# Antibody substitutions against an Acidobacteriota glutaredoxin domain-containing protein

Target: MVKLIFYTRQNCHLCAVAKAVVRELQQYHDFQVEIRNVDDHPDWIRAYGDEVPVGIIGDRKVFKYRVKEDQLRLAILAS

Starting Fv (heavy chain H:, light chain L:, each numbered sequentially): VH: QVQLVQSGAEVKKPGSSVKVSCKASGGSFRKSIISWVRQAPGQGLEWMGGILVVEDETNYAQKFQGRVTITADESTSTAYMELSSLRSEDTAVYYCARLDIYDSQEHFWGQGTLVTVSS VL: DIQMTQSPSSLSASVGDRVTITCRASQSILGYLNWYQQKPGKAPKLLIYAASSLQSGVPSRFSGSGSGTDFTLTISSLQPEDFATYYCQQLYYDISTFGQGTKVEIK

Backbone model:
């Protein structure tokens, strides 16, 4: 099963919008989402703190800042 | 602390263009969405377009697609809105507004710029 | 572009009245809606963000509720300084939209 790692932050407008798009896509496509708040871990702040929201499938960053539903759908289906 | 200061009022003829500036001070200009909103006399607020500065990504309301251009200059922390092919119905106060992409409470408006289009 | 429809377009009320303004989105915007107050000659002022969160410095008589497509701004006891025009704005989509506004006038 495809797994999307979703890096986010509290009180983050773009993160909230991106999460809503991801959850909408889960209604129609079978994939797992692992949510990581970057503020919970120094390594995550260092890696992704300046570009949240970030989505990763396997080793690939499939979105940052904004998520386009069509682009994410294609990334999930190609995996 | 965050301030948005817009350029001064303008009087334009039909068929010309106008370019309004919006200088931000305070906060992170790069981590913002700068929107342009207009208000004709006695009318409501109308969202024209916006730019996600960090990605240089613009989005325009369908009504203005093809006539509006929004840009940002990070080196001066200034956003611009240019509206072309002006008509009398473009007479309005034009506002810029800044939304911080990481703090929804950080939402600020410029003072507004009156653009008058008359023959 | 999605449509935001406010009701009513105007209303008359007395000091102390409870005022309710509604905003309906043509598609779900989840909870990504702001409410603004605007007085003549002034820029809009943010009252409520994320549908129900009160902006710092805004009196607690203002509240917001709703999610999905239907949203409400409530003023629990109208004060003289609350006579103004109120707007909703959706910020869920890349192309944002405002409601047409609701003018609150003294009765």
């Amino acid at each position: 099963m495809v797994k999307l790692i979703f890096y986010t932050r509290q009180n983050c407008h773009l993160c909230a919008v991106a999460k809503a798009v991801v959850r909408e896509l889960q209604q129609y496509h079978d994939f797992q989402v692992e949510i990581r708040n970057v503020d919970d871990h120094p390594d995550w702040i260092r890696a992704y703190g300046d570009e949240v929201p970030v989505g990763i499938i396997g080793d690939r960053k499939v979105f940052k800042y904004r998520v386009k539903e069509d682009q994410l759908r294609l990334a999930i289906l190609a995996s | 602390q965050v301030q948005l200061v817009q350029s001064g009022a303008e009087v334009k003829k039909p068929g010309s263009s106008v370019k309004v500036s919006c200088k931000a001070s305070g906060g992170s200009f790069r981590k913002s969405i700068i929107s342009w909103v207009r208000q004709a006399p006695g009318q409501g607020l109308e969202w024209m377009g916006g730019i996600l500065v960090v990605e240089d990504e613009t989005n325009y309301a369908q009504k203005f697609q093809g006539r509006v251009t929004i840009t940002a200059d990070e080196s001066t922390s200034t956003a611009y809105m240019e509206l072309s092919s002006l008509r009398s119905e473009d007479t309005a106060v034009y506002y810029c507004a800044r939304l911080d992409i990481y703090d929804s409470q950080e939402h600020f408006w410029g003072q507004g710029t009156l653009v008058t289009v008359s023959s | 572009d999605i449509q935001m429809t406010q009701s009513p377009s105007s209303l008359s009320a007395s000091v102390g009245d409870r005022v309710t303004i509604t905003c309906r989105a043509s598609q779900s915007i989840l909870g990504y809606l702001n409410w603004y107050q605007q007085k003549p000659g002034k820029a809009p002022k943010l009252l409520i963000y994320a549908a129900s969160s009160l902006q710092s410095g805004v009196p607690s008589r203002f509240s917001g509720s709703g999610s999905g497509t239907d949203f409400t701004l409530t003023i629990s006891s109208l004060q003289p300084e609350d006579f103004a025009t109120y707007y909703c704005q959706q910020l869920y989509y890349d192309i944002s939209t405002f409601g047409q506004g609701t003018k609150v006038e003294i009765k």

Nothing here was tested at the bench; all structures and binding effects are computed predictions.

## Round 1: H:L52I

What happens to binding when H:L52I is made in CDR-H2 of the template, the best design so far?

Result: It likely goes down, so the starting design remains the template. Neither version docks reliably in the model, leaving no contacts to explain the drop.

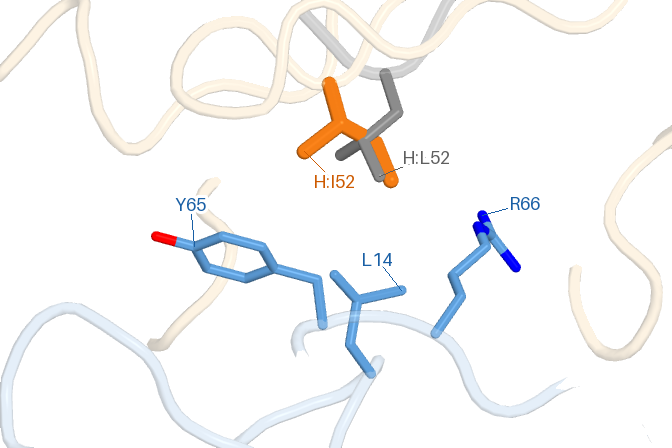
H:L52I with target L14, Y65 and R66; the old side chain is gray, the new one orange and the target blue. The close-ups each come from a single predicted structure, whose polar contacts are dashed; the description keeps to bonds found in a majority of the models.

## Round 2: H:D103G

How does H:D103G, in CDR-H3, fare against the template?

Result: It is predicted to fare worse and is dropped. Glycine removes a charge and frees the backbone, but both placements are too uncertain to show whether either matters.

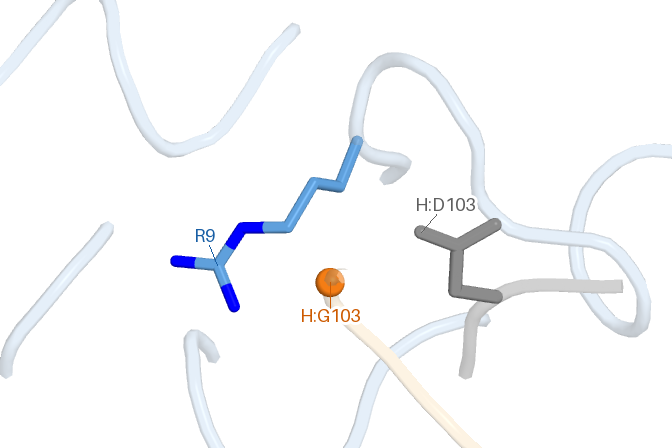
H:D103G with target R9, the old binder laid onto the new pose.

## Round 3: H:N59D + H:Y102H + L:Y93F

Would H:N59D + H:Y102H + L:Y93F strengthen the binder's grip?

Result: Yes, predicted binding strengthens, and all three enter the template. A credible pose now emerges. In CDR-H2, the newly negative H:D59 forms a salt bridge with target R66. In CDR-H3, H:H102 sits against target C12, D50 and V52 and hydrogen-bonds to the V52 backbone. L:F93, in CDR-L3, makes no consistent contact. This round cannot divide the credit among them.

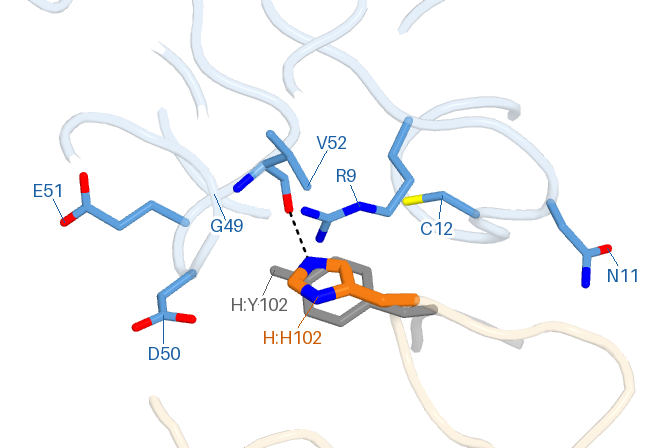
H:Y102H with target R9, N11, C12 and G49 through V52.

## Round 4: H:E55Q

In the model, does H:E55Q tighten or loosen the complex?

Result: Neither; modelled binding is about the same, and the template stands. Both side chains lie against target Y65 from CDR-H2, suggesting that this contact needs no charge.

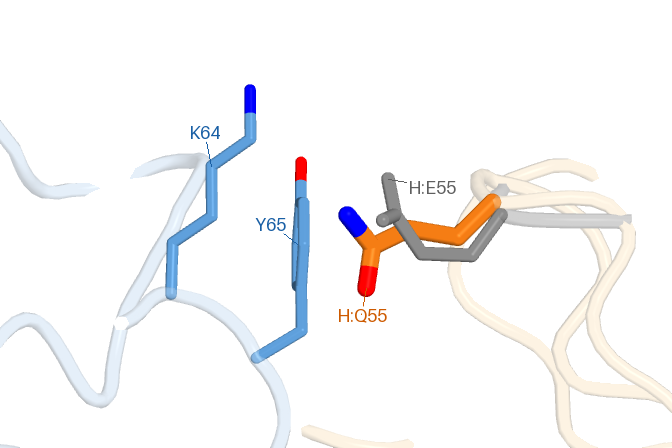
H:E55Q with target K64 and Y65.

## Round 5: H:K31R

Would H:K31R, in CDR-H1, hurt the grip?

Result: No, predicted binding holds roughly steady, and lysine stays. Lysine rests against target D50, while arginine forms a salt bridge with it. The cost of shedding water may offset that pairing.

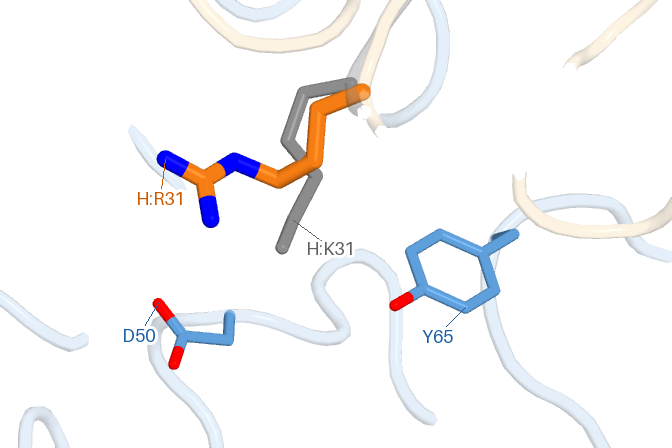
H:K31R with target D50 and Y65.

## Round 6: L:D94W

What happens to binding with L:D94W, in CDR-L3?

Result: It likely stays put, as does the template. Aspartate's salt bridge with target R66 gives way to tryptophan's contact with L14, V17 and R66. The added nonpolar contact seems to balance the lost charge pair.

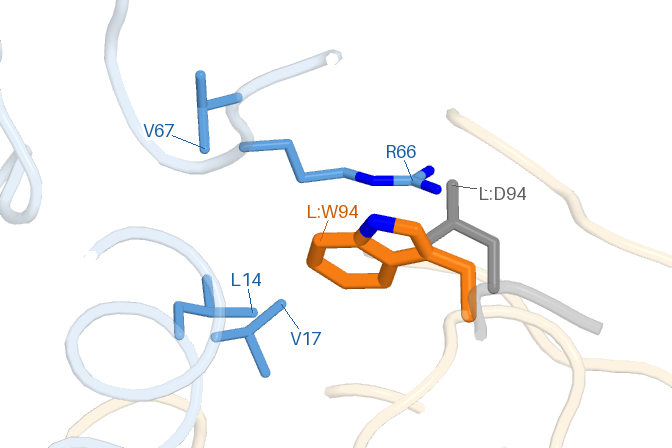
L:D94W with target L14, V17, R66 and V67.

## Round 7: L:L91I

How does L:L91I, in CDR-L3, compare with the template?

Result: It fares about equally in the prediction and is not kept. Both isomers lean on target H13. The isoleucine variant adds a hydrogen bond from its backbone to H13, with no evident benefit.

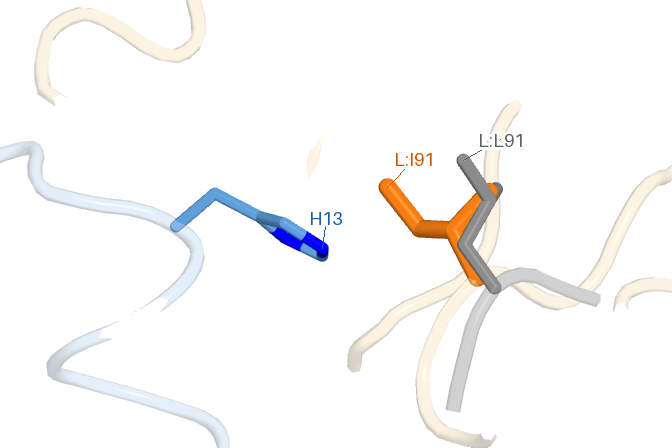
L:L91I with target H13.

## Round 8: L:Y32V

Would L:Y32V, in CDR-L1, strengthen the grip?

Result: Yes, predicted binding strengthens greatly, and valine joins the template. Tyrosine lies against target A16 and V17 and hydrogen-bonds to the A16 backbone; valine keeps only the V17 contact. Elsewhere, H:I101 gains a backbone-to-backbone hydrogen bond with target H13, and L:Y92 reaches V21. Removing the bulky ring probably lets neighboring loops settle against this target helix.

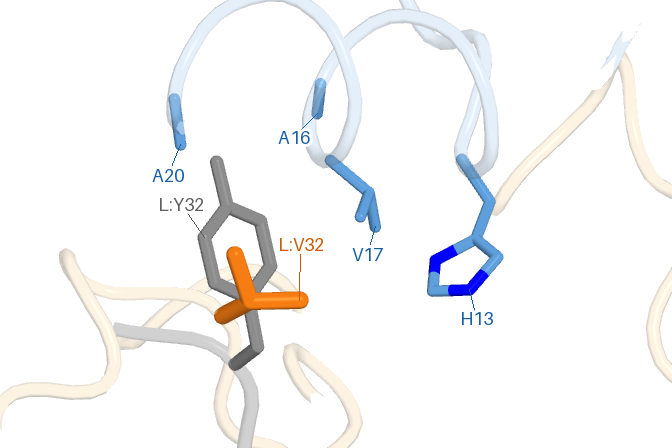
L:Y32V with target H13, A16, V17 and A20.

## Round 9: H:H102Y

Does H:H102Y tighten or loosen the modelled complex?

Result: It loosens the modelled complex greatly, so histidine stays. Restoring tyrosine preserves the contact and backbone hydrogen bond with target V52, but trades D50 for C12. H:S104 also loses its hydrogen bond to the target H13 backbone. The smaller histidine ring appears to seat CDR-H3 better, which suggests it contributed in round 3.

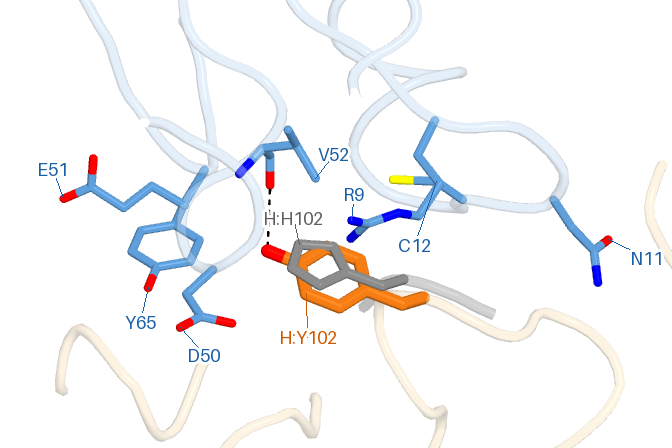
H:H102Y with target R9, N11, C12, D50, E51, V52 and Y65.

## Round 10: H:V54F

Would H:V54F, in CDR-H2, hurt the grip?

Result: Yes, predicted binding weakens sharply, and valine stays. Both residues touch target Y65, and H:K31 even gains contact with D50. The contacts do not explain the loss, though the ring may be too bulky here.

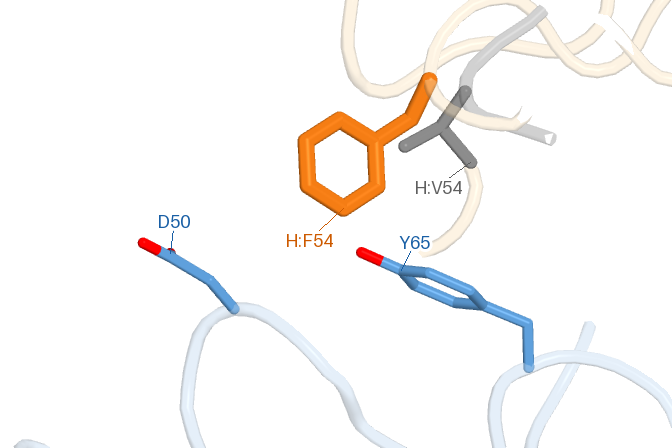
H:V54F with target D50 and Y65.

## Round 11: L:L30I

What happens to binding with L:L30I, in CDR-L1?

Result: It likely goes down, so leucine stays. Isoleucine keeps leucine's contact with target A20 and adds E24. L:V32 gains target A16 and H:E57 gains R66, while L:Y92 loses A20. Branching nearer the backbone may shift the fit along the helix, but no contact clearly accounts for the drop.

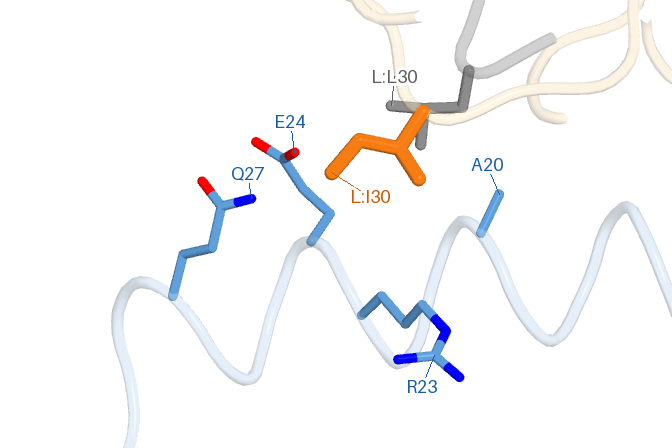
L:L30I with target A20, R23, E24 and Q27.

## Round 12: H:D100E

How does H:D100E, in CDR-H3, fare against the template?

Result: It is predicted to fare worse and is dropped. Either acid only grazes target H13, so the contacts offer no explanation. The shorter aspartate may help shape the loop.

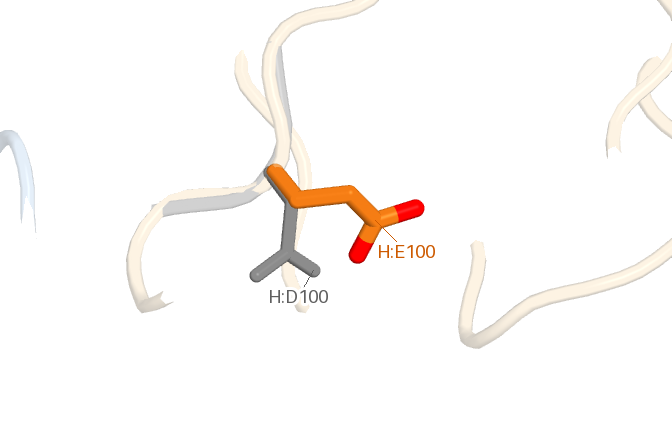
H:D100E, with no target residue close enough to be drawn.

## Round 13: H:V54R + H:S104Y + L:V32I

Would H:V54R + H:S104Y + L:V32I strengthen the grip?

Result: No, predicted binding is much weaker, and none is kept. H:R54 retains contact with target Y65 and adds hydrogen bonds to it and the D50 backbone. L:I32 touches target A16 as well as V17.

In CDR-H3, H:Y104 keeps the backbone-to-backbone bond with target N11 and lies against N11, H13 and A16, but lacks serine's side-chain bonds to the N11 and H13 backbone. H:E57 loses its salt bridge with target R66. All three side chains grow, so crowding is plausible, but none can be blamed alone.

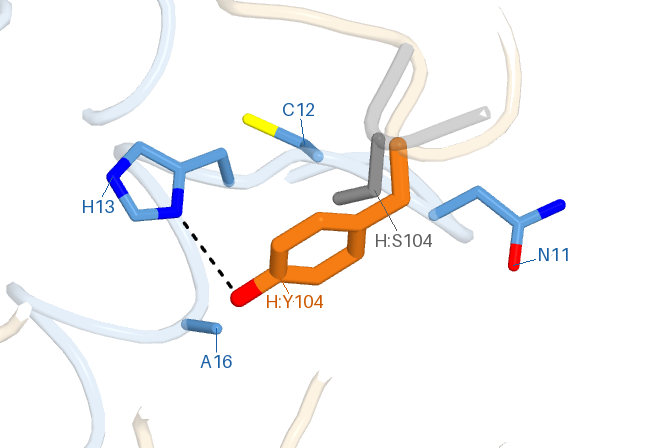
H:S104Y with target N11, C12, H13 and A16.

## Round 14: H:S104P

In the model, does H:S104P tighten or loosen the complex?

Result: It loosens the modelled complex, so serine stays. Proline has neither a hydroxyl nor a backbone NH, and merely brushes target N11, C12 and H13. Losing serine's hydrogen bonds is the likely cost. A backbone bond with target H13 also passes from H:I101 to H:H102, which loses contact with D50.

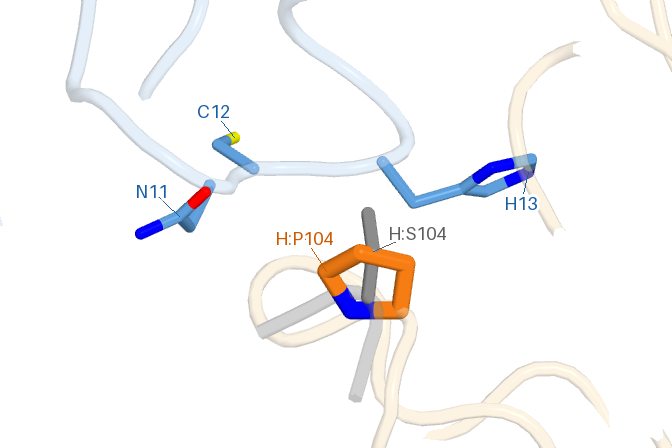
H:S104P with target N11, C12 and H13.

## Round 15: L:D94W

Would L:D94W hurt the grip, now that the template carries L:V32?

Result: No, it is predicted to improve binding and enters the template. Aspartate's salt bridges with target R66 and K68 give way to tryptophan lying against L14 and R66. H:I33 gains target L14, H:L52 moves from R66 to Y65, and H:E55 forms a salt bridge with K64, although H:I101 loses backbone bonds to H13 and L14.

This substitution makes little difference in round 6, and the templates differ only by L:Y32V. That change may reposition the binder so that covering target L14 pays off.

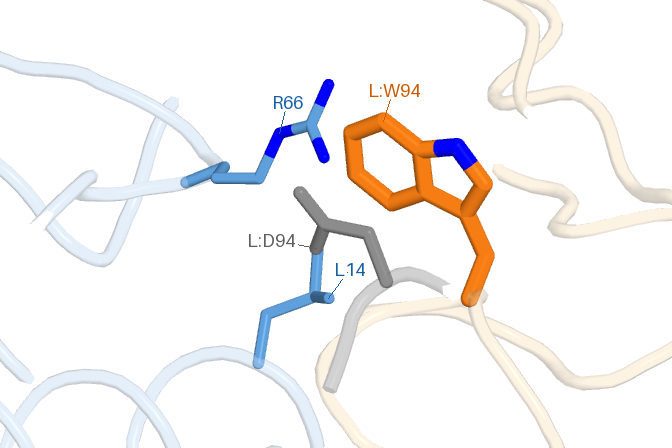
L:D94W with target L14 and R66, the old binder laid onto the new pose.

## Round 16: L:F93M

What happens to binding with L:F93M, in CDR-L3?

Result: It likely falls steeply, so phenylalanine stays. By now L:F93 nestles among target L14, V17, A18, V21, R66 and V67, its backbone hydrogen-bonded to H13. Methionine retains only V21, suggesting that a flexible chain cannot fill this largely nonpolar site as the ring does.

H:K31 also loses a salt bridge with target D50, H:I33 loses L14 and H:L52 loses Y65. A new salt bridge from H:E57 to target K68 and a backbone bond from H:I101 to L14 do not compensate.

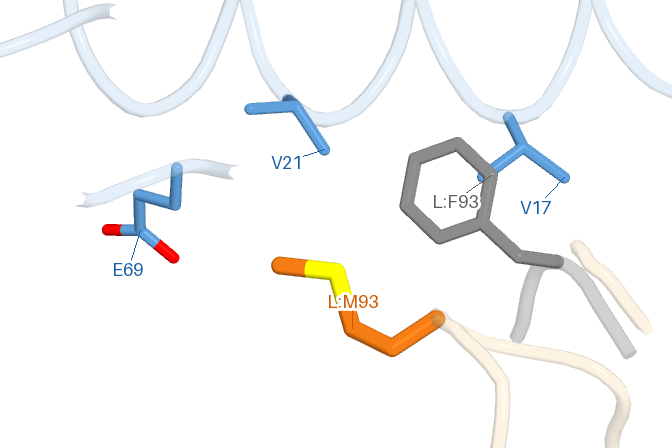
L:F93M with target V17, V21 and E69, the old binder laid onto the new pose.

## Round 17: H:S104G + L:Y49R + L:L91V

How does H:S104G + L:Y49R + L:L91V compare with the template?

Result: It is predicted to fare worse, and none is kept. Glycine retains the backbone bond with target N11 but loses serine's side-chain bonds. Framework position L:49 only skims target N11 with either residue, and L:V91 still touches H13. The H:E55 salt bridge with target K64 and the H:D103 backbone bond with N11 disappear. The missing hydroxyl is a plausible cause, but it is not isolated.

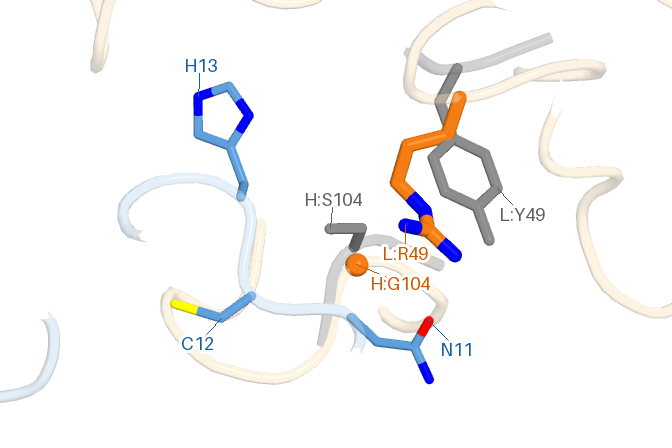
H:S104G and L:Y49R with target N11, C12 and H13.

## The final design: H:N59D + H:Y102H + L:Y32V + L:Y93F + L:D94W

The round 15 design is the best overall, with a confidently modelled interface and far stronger predicted binding than the start.

Final sequence: VH: QVQLVQSGAEVKKPGSSVKVSCKASGGSFRKSIISWVRQAPGQGLEWMGGILVVEDETDYAQKFQGRVTITADESTSTAYMELSSLRSEDTAVYYCARLDIHDSQEHFWGQGTLVTVSS VL: DIQMTQSPSSLSASVGDRVTITCRASQSILGVLNWYQQKPGKAPKLLIYAASSLQSGVPSRFSGSGSGTDFTLTISSLQPEDFATYYCQQLYFWISTFGQGTKVEIK

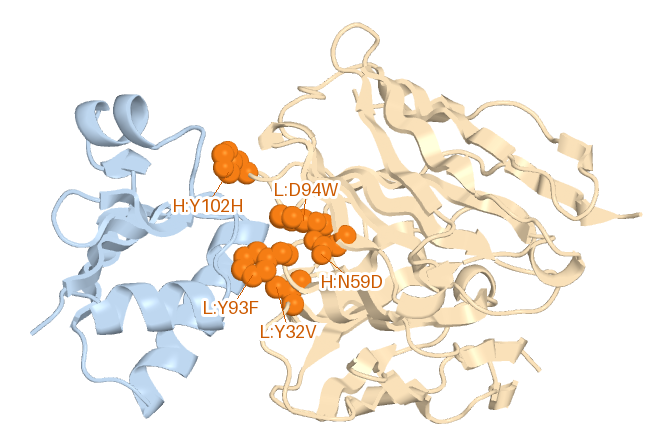
The final complex, with the target pale blue, the binder pale orange and side chains that differ from the start as orange spheres.

## What does this target want from a binder?

The predictions favor nonpolar cover for the target helix around L14, V17 and V21: an aromatic ring at L:93, supported by L:Y92 and L:L30, with a small valine at L:32 and, in that setting, tryptophan at L:94.

Target loops favor compact polar partners. H:S104 bonds to the backbone at N11 and H13, and H:H102 to that of V52. Nearby, H:L52, H:V54 and H:I101 cover target Y65. Salt bridges join H:E57 and H:D59 to target R66, H:E55 to K64 and H:K31 to D50, though none is shown to be essential.

The predictions argue against large rings at L:32, H:54 and H:102, methionine at L:93, and giving up serine at H:104. Even conservative substitutions at L:30 and H:100 weaken modelled binding, and an extra salt bridge or hydrogen bond does not by itself make a better design.